Client: The target is cystatin-B: MPIVGGPGQAKEADASIQQICNKIKACAEKKAGVNFSLFKAISYKTQVVAGTNYFIKVHVGGDVYAHVRVLNLSSNGGELQLTSIKYPKILSDPIEYF

The starting nanobody, numbered sequentially like the target, is: QVQLQESGGGLVQAGGSLRLSCAASGTTVSSNAMGWYRQAPGKQREWVAGIYTSGLILYADFVKGRFTISRDNAKNTVFLQMNSLKPEDTAVYYCNRFDVWTVKPLGPWGKGTQVTVSS

Consultant: All structures and binding changes here are a model's predictions, not observations.

Client: The first trial changes the binder's tyrosine 52 to histidine, leucine 58 to valine and tryptophan 101 to tyrosine. In CDR2, Tyr52 touches the target's Glu12 and Ile42, and Leu58 touches Ile42. In CDR3, Trp101 lies against target residues including Lys45, Lys57, Pro94 and Ile95. In which direction does this push predicted binding?

Consultant: Sharply downward, with no reliable pose. Each side chain shrinks, plausibly loosening the fit. The starting design remains the incumbent.

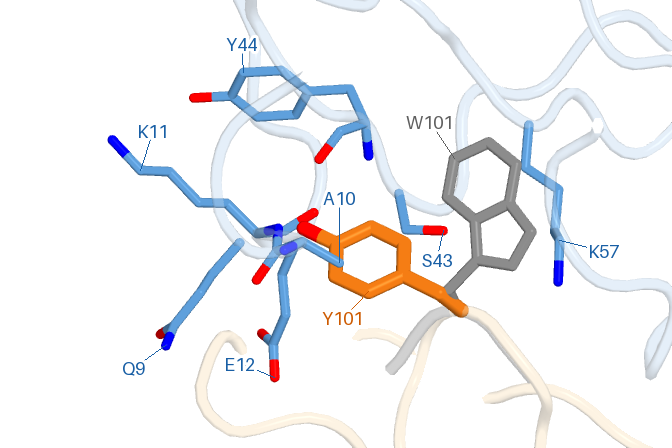
Tryptophan 101 to tyrosine, overlaid on the earlier pose near target Ser43 and Lys57, with the old side chain gray, the new orange and target residues blue. Only one of the repeated predictions is pictured each time, with dashes for its possible hydrogen bonds; the text counts only contacts that most of the models share.

Client: Next come tyrosine 52 to phenylalanine, threonine 53 to alanine and tryptophan 101 to glutamate. Thr53 hydrogen-bonds to target Glu12 through side chain and backbone. Is this variant predicted to bind better?

Consultant: Yes, and it becomes the incumbent. Phe52 preserves the packing, and Ala53 keeps the backbone bond. Glu101 forms a salt bridge with target Lys45 and hydrogen-bonds to Lys57 and Ile95. An acid probably suits this lysine-bearing patch, though no change is isolated.

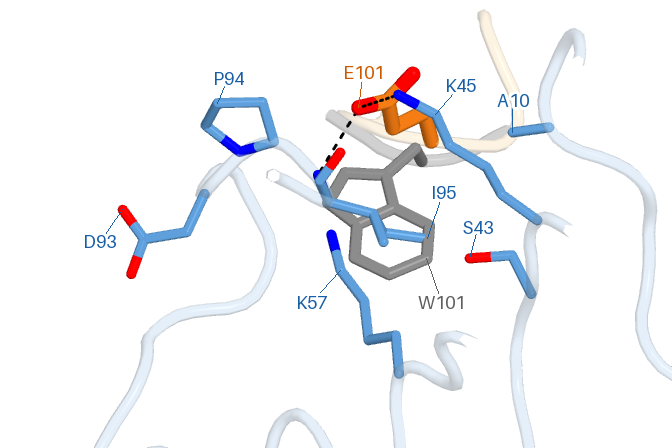
Tryptophan 101 to glutamate beside target Lys45, Lys57 and Ile95.

Client: Take alanine 33 to leucine, leucine 58 to glycine and glutamate 101 to valine. Ala33, in CDR1, grazes target Glu12; Leu58 now touches Ile42, His59 and Leu91. Where does this stand against the incumbent?

Consultant: Far behind in predicted binding, with no dependable placement. Glycine removes a hydrophobic side chain and valine cannot form the salt bridge; either could matter.

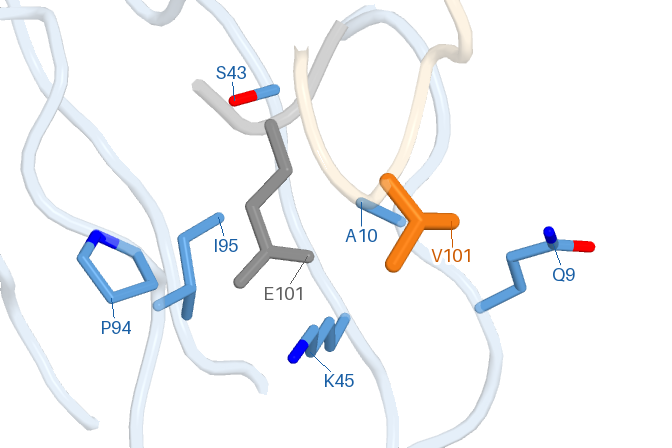
Glutamate 101 to valine, overlaid near target Lys45 and Pro94.

Client: Consider phenylalanine 52 to leucine, alanine 53 to glycine and serine 54 to glutamate. All contact target Glu12, Ser54 through hydrogen bonds. Which way does binding move?

Consultant: Steeply downward in the prediction, leaving the pose uncertain. The binder's Glu54 might repel the target's Glu12.

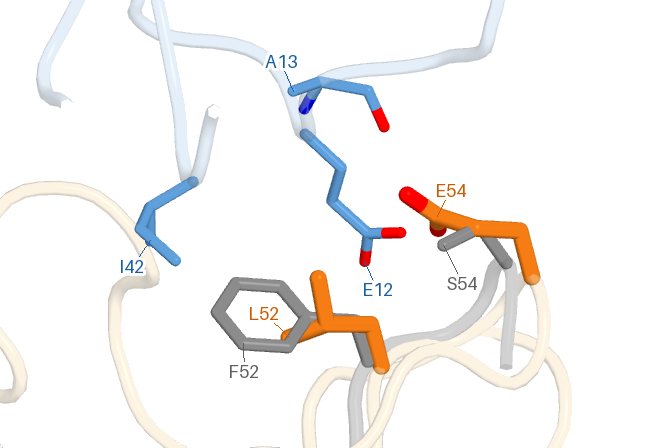
Serine 54 to glutamate and phenylalanine 52 to leucine, overlaid near target Glu12 and Ile42.

Client: Now leucine 56 to isoleucine, glutamate 101 to aspartate and threonine 102 to isoleucine. Leu56 rests on target Lys40 and Ile42, Glu101 pairs with Lys45, and Thr102 touches Pro94. Is this the better binder?

Consultant: No, it is predicted far worse. Yet Ile56 keeps those contacts, Asp101 pairs with both Lys45 and Lys57, and Ile102 adds Ser92. The binder's Asp61 loses its packing against target Gly62, but the contacts hardly explain so large a drop.

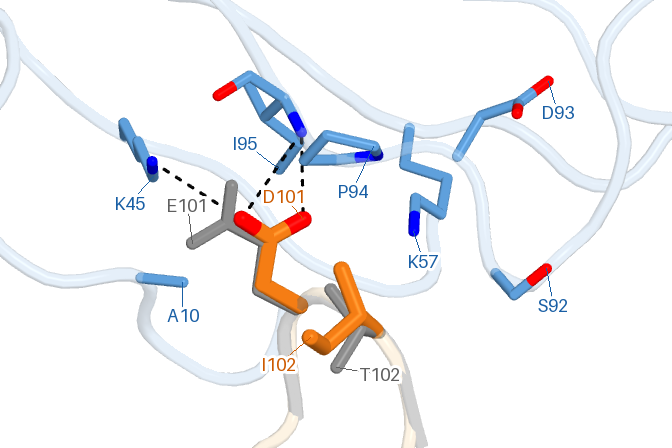
Glutamate 101 to aspartate and threonine 102 to isoleucine beside target Lys45, Lys57 and Pro94.

Client: Where do phenylalanine 52 to tryptophan, serine 54 to glycine and glutamate 101 to alanine leave the design? The old residues meet target Ile42, Glu12 and Lys45, respectively.

Consultant: Far behind the incumbent, as computed, and without a trustworthy pose. Tryptophan may be too bulky, while the other changes remove polar side chains.

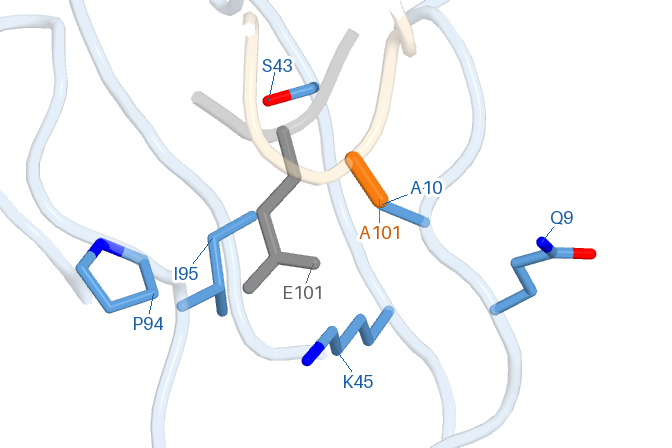
Glutamate 101 to alanine, overlaid near target Ser43 and Lys45.

Client: Phenylalanine 52 to serine, leucine 56 to arginine and leucine 58 to phenylalanine all replace neighbors of target Ile42. In which direction does binding go?

Consultant: Strongly downward, the model predicts, with no settled pose. Serine and arginine probably cover that hydrophobic spot poorly, and arginine could repel target Lys40.

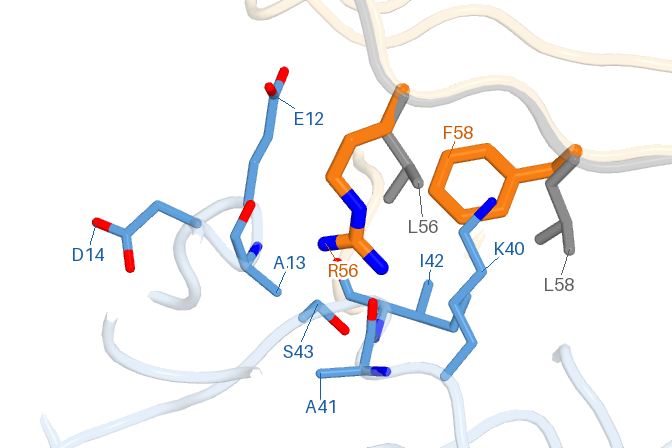
Leucine 58 to phenylalanine and leucine 56 to arginine, overlaid near target Lys40 and Ile42.

Client: Phenylalanine 52 to proline, alanine 53 to isoleucine and serine 54 to leucine alter the stretch holding target Glu12. Is binding predicted to improve?

Consultant: No, to worsen greatly, and the docking is uncertain. Proline may distort the loop, and leucine's side chain cannot hydrogen-bond.

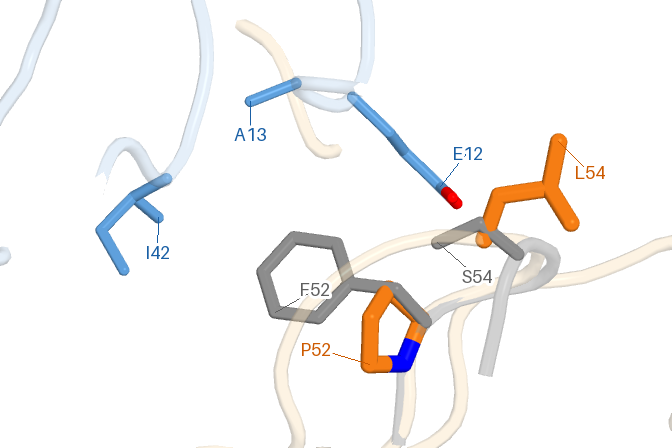
Serine 54 to leucine and phenylalanine 52 to proline, overlaid near target Glu12 and Ile42.

Client: Next are phenylalanine 52 to leucine, serine 54 to proline and threonine 102 to serine, at contacts with target Ile42, Glu12 and Pro94. How does this compare with the incumbent?

Consultant: It is predicted to trail badly, with no credible pose. Proline lacks a backbone NH, which could disrupt bonding to Glu12.

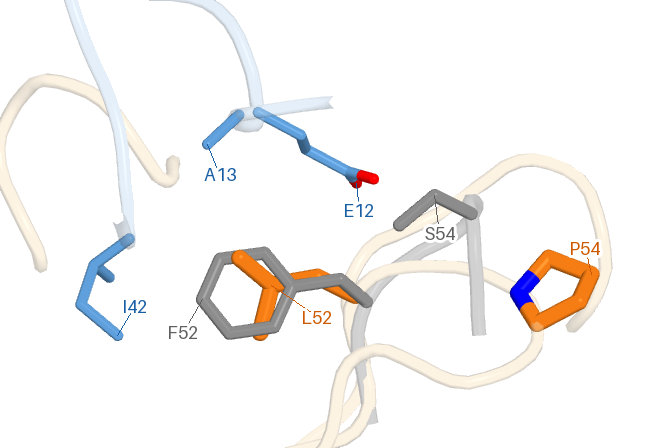
Phenylalanine 52 to leucine and serine 54 to proline, overlaid near target Glu12 and Ala13.

Client: Take phenylalanine 52 to arginine, alanine 53 to methionine and leucine 56 to arginine, replacing residues against target Glu12, Ile42 and Lys40. Which way does that push binding?

Consultant: Far downward in the model, which cannot place it confidently. Arginine might pair with Glu12, but charges around Ile42 probably sacrifice hydrophobic packing.

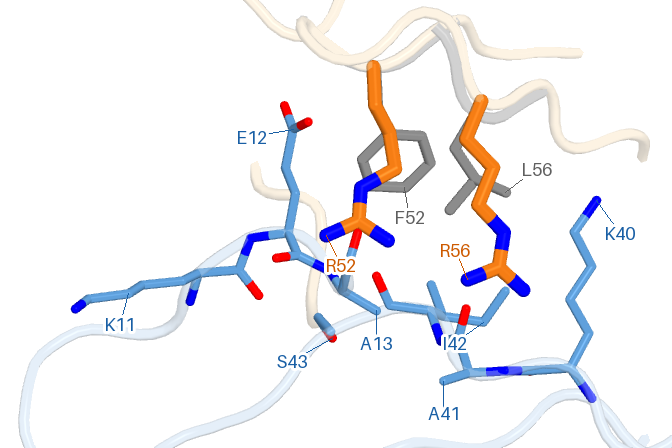
Phenylalanine 52 to arginine and leucine 56 to arginine, overlaid near target Glu12, Lys40 and Ile42.

Client: Consider alanine 53 to glutamate, isoleucine 57 to proline and valine 103 to threonine. Ala53 bonds to target Glu12, Ile57 only brushes Lys40, and Val103 touches Leu91. Does this bind better?

Consultant: No, predicted binding is much weaker and the pose unresolved. Charge repulsion at Glu12, a distorted backbone or polarity beside Leu91 could each contribute.

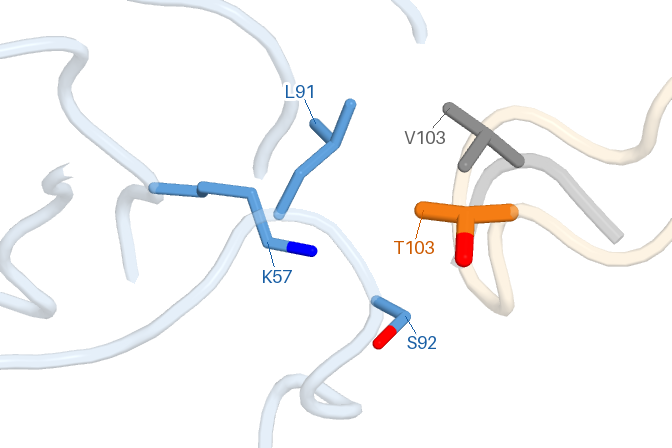
Valine 103 to threonine, overlaid near target Leu91 and Ser92.

Client: Now phenylalanine 52 to valine and leucine 58 to valine, both at target Ile42, with glutamate 101 to glutamine at Lys45. Where does this variant stand?

Consultant: Far behind the incumbent in predicted binding, with no firm pose. Glutamine keeps roughly the shape without the charge, but the shorter valines could equally be responsible.

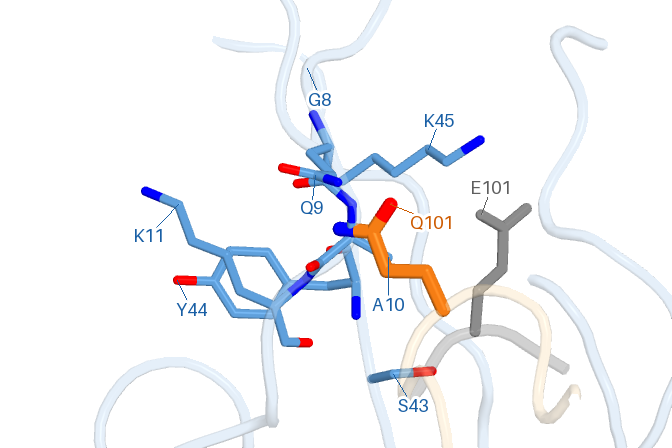
Glutamate 101 to glutamine, overlaid near target Ala10 and Lys45.

Client: Leucine 56 to phenylalanine, leucine 58 to proline and threonine 102 to asparagine replace contacts with target Ile42 and Pro94. In which direction does binding shift?

Consultant: Sharply downward, by prediction, and the binder moves. Phe56 and Asn102 find no lasting partner, Pro58 just grazes target Pro7, and the binder's Asp61 loses its contacts with Gly62 and its bond to Asp63. Proline may disturb the strand facing Ile42.

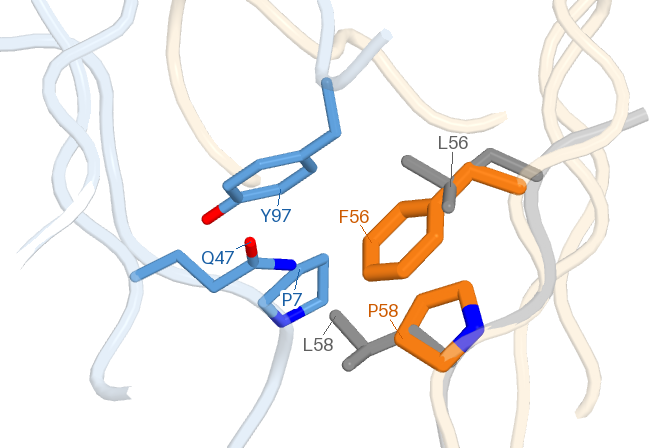
Leucine 56 to phenylalanine and leucine 58 to proline near target Pro7, Gln47 and Tyr97, with the old binder overlaid on the new pose.

Client: Next come leucine 58 to tyrosine, valine 100 to alanine and glutamate 101 to tyrosine. Val100 lies against target Ala10, Lys11 and Glu12; the others meet Ile42 and Lys45. Is this predicted to be better?

Consultant: No, far worse, without a convincing pose. Alanine may leave a gap, while the tyrosines may fit poorly.

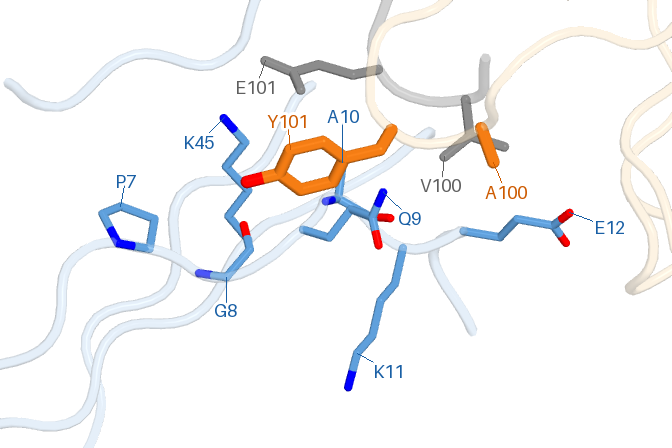
Glutamate 101 to tyrosine and valine 100 to alanine, overlaid near target Ala10, Lys11 and Lys45.

Client: Where do alanine 33 to serine, phenylalanine 52 to serine and glutamate 101 to arginine put the design? The old residues meet target Glu12, Ile42 and Lys45.

Consultant: Far behind, the model predicts, with its placement in doubt. Arginine would face a like charge at Lys45, and Phe52's ring is gone too.

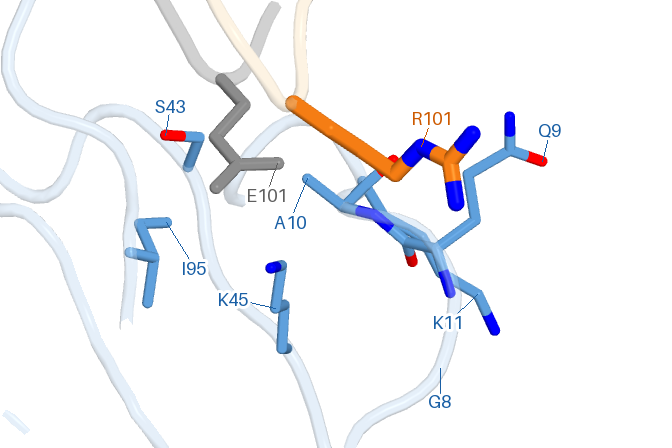
Glutamate 101 to arginine, overlaid near target Lys45 and Ile95.

Client: Take alanine 33 to proline and alanine 53 to isoleucine, both by target Glu12, with glutamate 101 to leucine at Lys45. Which way does binding go?

Consultant: Steeply downward in the prediction, with no reliable pose. Leucine forfeits the salt bridge, and isoleucine may crowd the CDR2 loop.

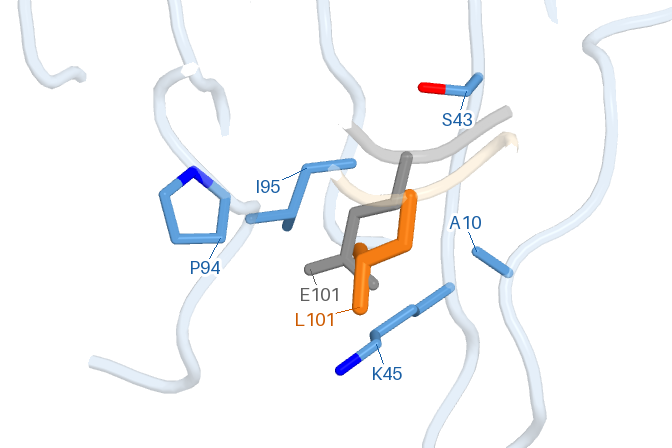
Glutamate 101 to leucine beside target Lys45 and Pro94.

Client: Consider serine 54 to asparagine, lysine 104 to arginine and proline 105 to glycine. Ser54 hydrogen-bonds to target Glu12; the others have no stable target contact. Is this the better binder?

Consultant: Yes, it is predicted better and becomes the incumbent. Asn54 keeps the backbone bond to Glu12, packs against it and hydrogen-bonds to target Ala13's backbone, though the binder's Leu56 leaves Lys40. Asparagine's longer reach may help, but Arg104 and Gly105, still without steady contacts, could act through loop shape.

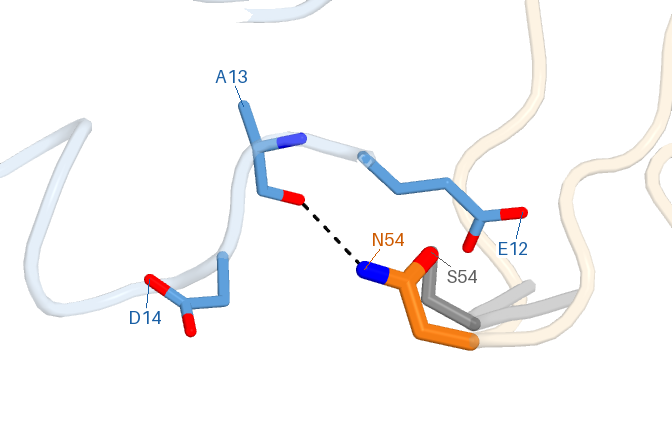
Serine 54 to asparagine beside target Glu12, Ala13 and Asp14.

Client: Now alanine 53 to serine, leucine 58 to asparagine and threonine 102 to leucine, at contacts with target Glu12, Ile42 and Pro94. Where does this stand against the new incumbent?

Consultant: Far behind in predicted binding, with no dependable pose. Polar Asn58 probably suits the target's Ile42 and Leu91 poorly.

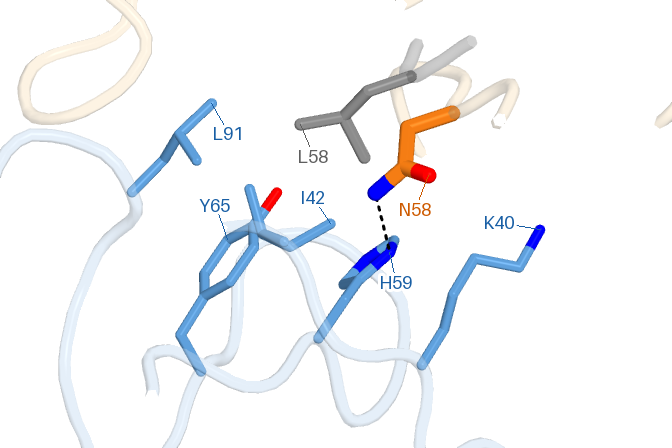
Leucine 58 to asparagine beside target Ile42, His59 and Leu91.

Client: Which design is best overall?

Consultant: The incumbent, predicted to bind far better than the start, with a confidently modelled interface. It carries Phe52, Ala53, Asn54, Glu101, Arg104 and Gly105: QVQLQESGGGLVQAGGSLRLSCAASGTTVSSNAMGWYRQAPGKQREWVAGIFANGLILYADFVKGRFTISRDNAKNTVFLQMNSLKPEDTAVYYCNRFDVETVRGLGPWGKGTQVTVSS

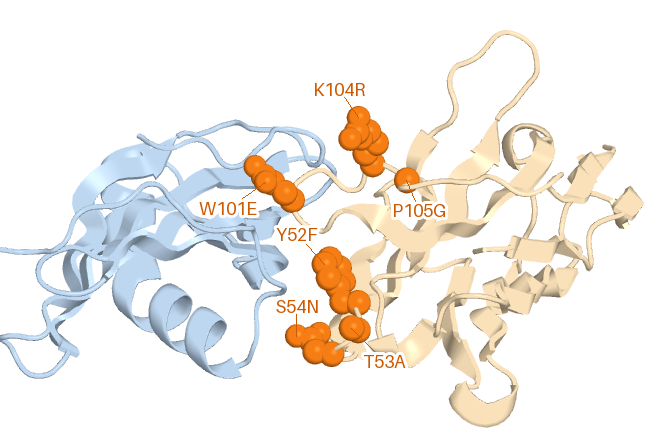
The final complex, with the target pale blue, the binder pale orange and changed side chains as orange spheres.

Client: What does this target want from a binder?

Consultant: The predictions favor hydrophobic cover for target Ile42 from the binder's Phe52, Leu56 and Leu58, and for target Leu91 from Trp47, Leu58 and Val103. Around target Glu12 and Ala13, they favor a small residue at binder position 53 and a neutral hydrogen-bonding one at 54. In CDR3, Val100 meets target Ala10 through Glu12, Thr102 touches Pro94, and glutamate at 101 pairs with Lys45, although the aspartate variant warns that salt bridges alone do not guarantee a gain.

They disfavor prolines in CDR2, acids beside Glu12, small or charged residues over Ile42, and a positive charge facing Lys45. Since every trial combines changes, each preference remains an inference.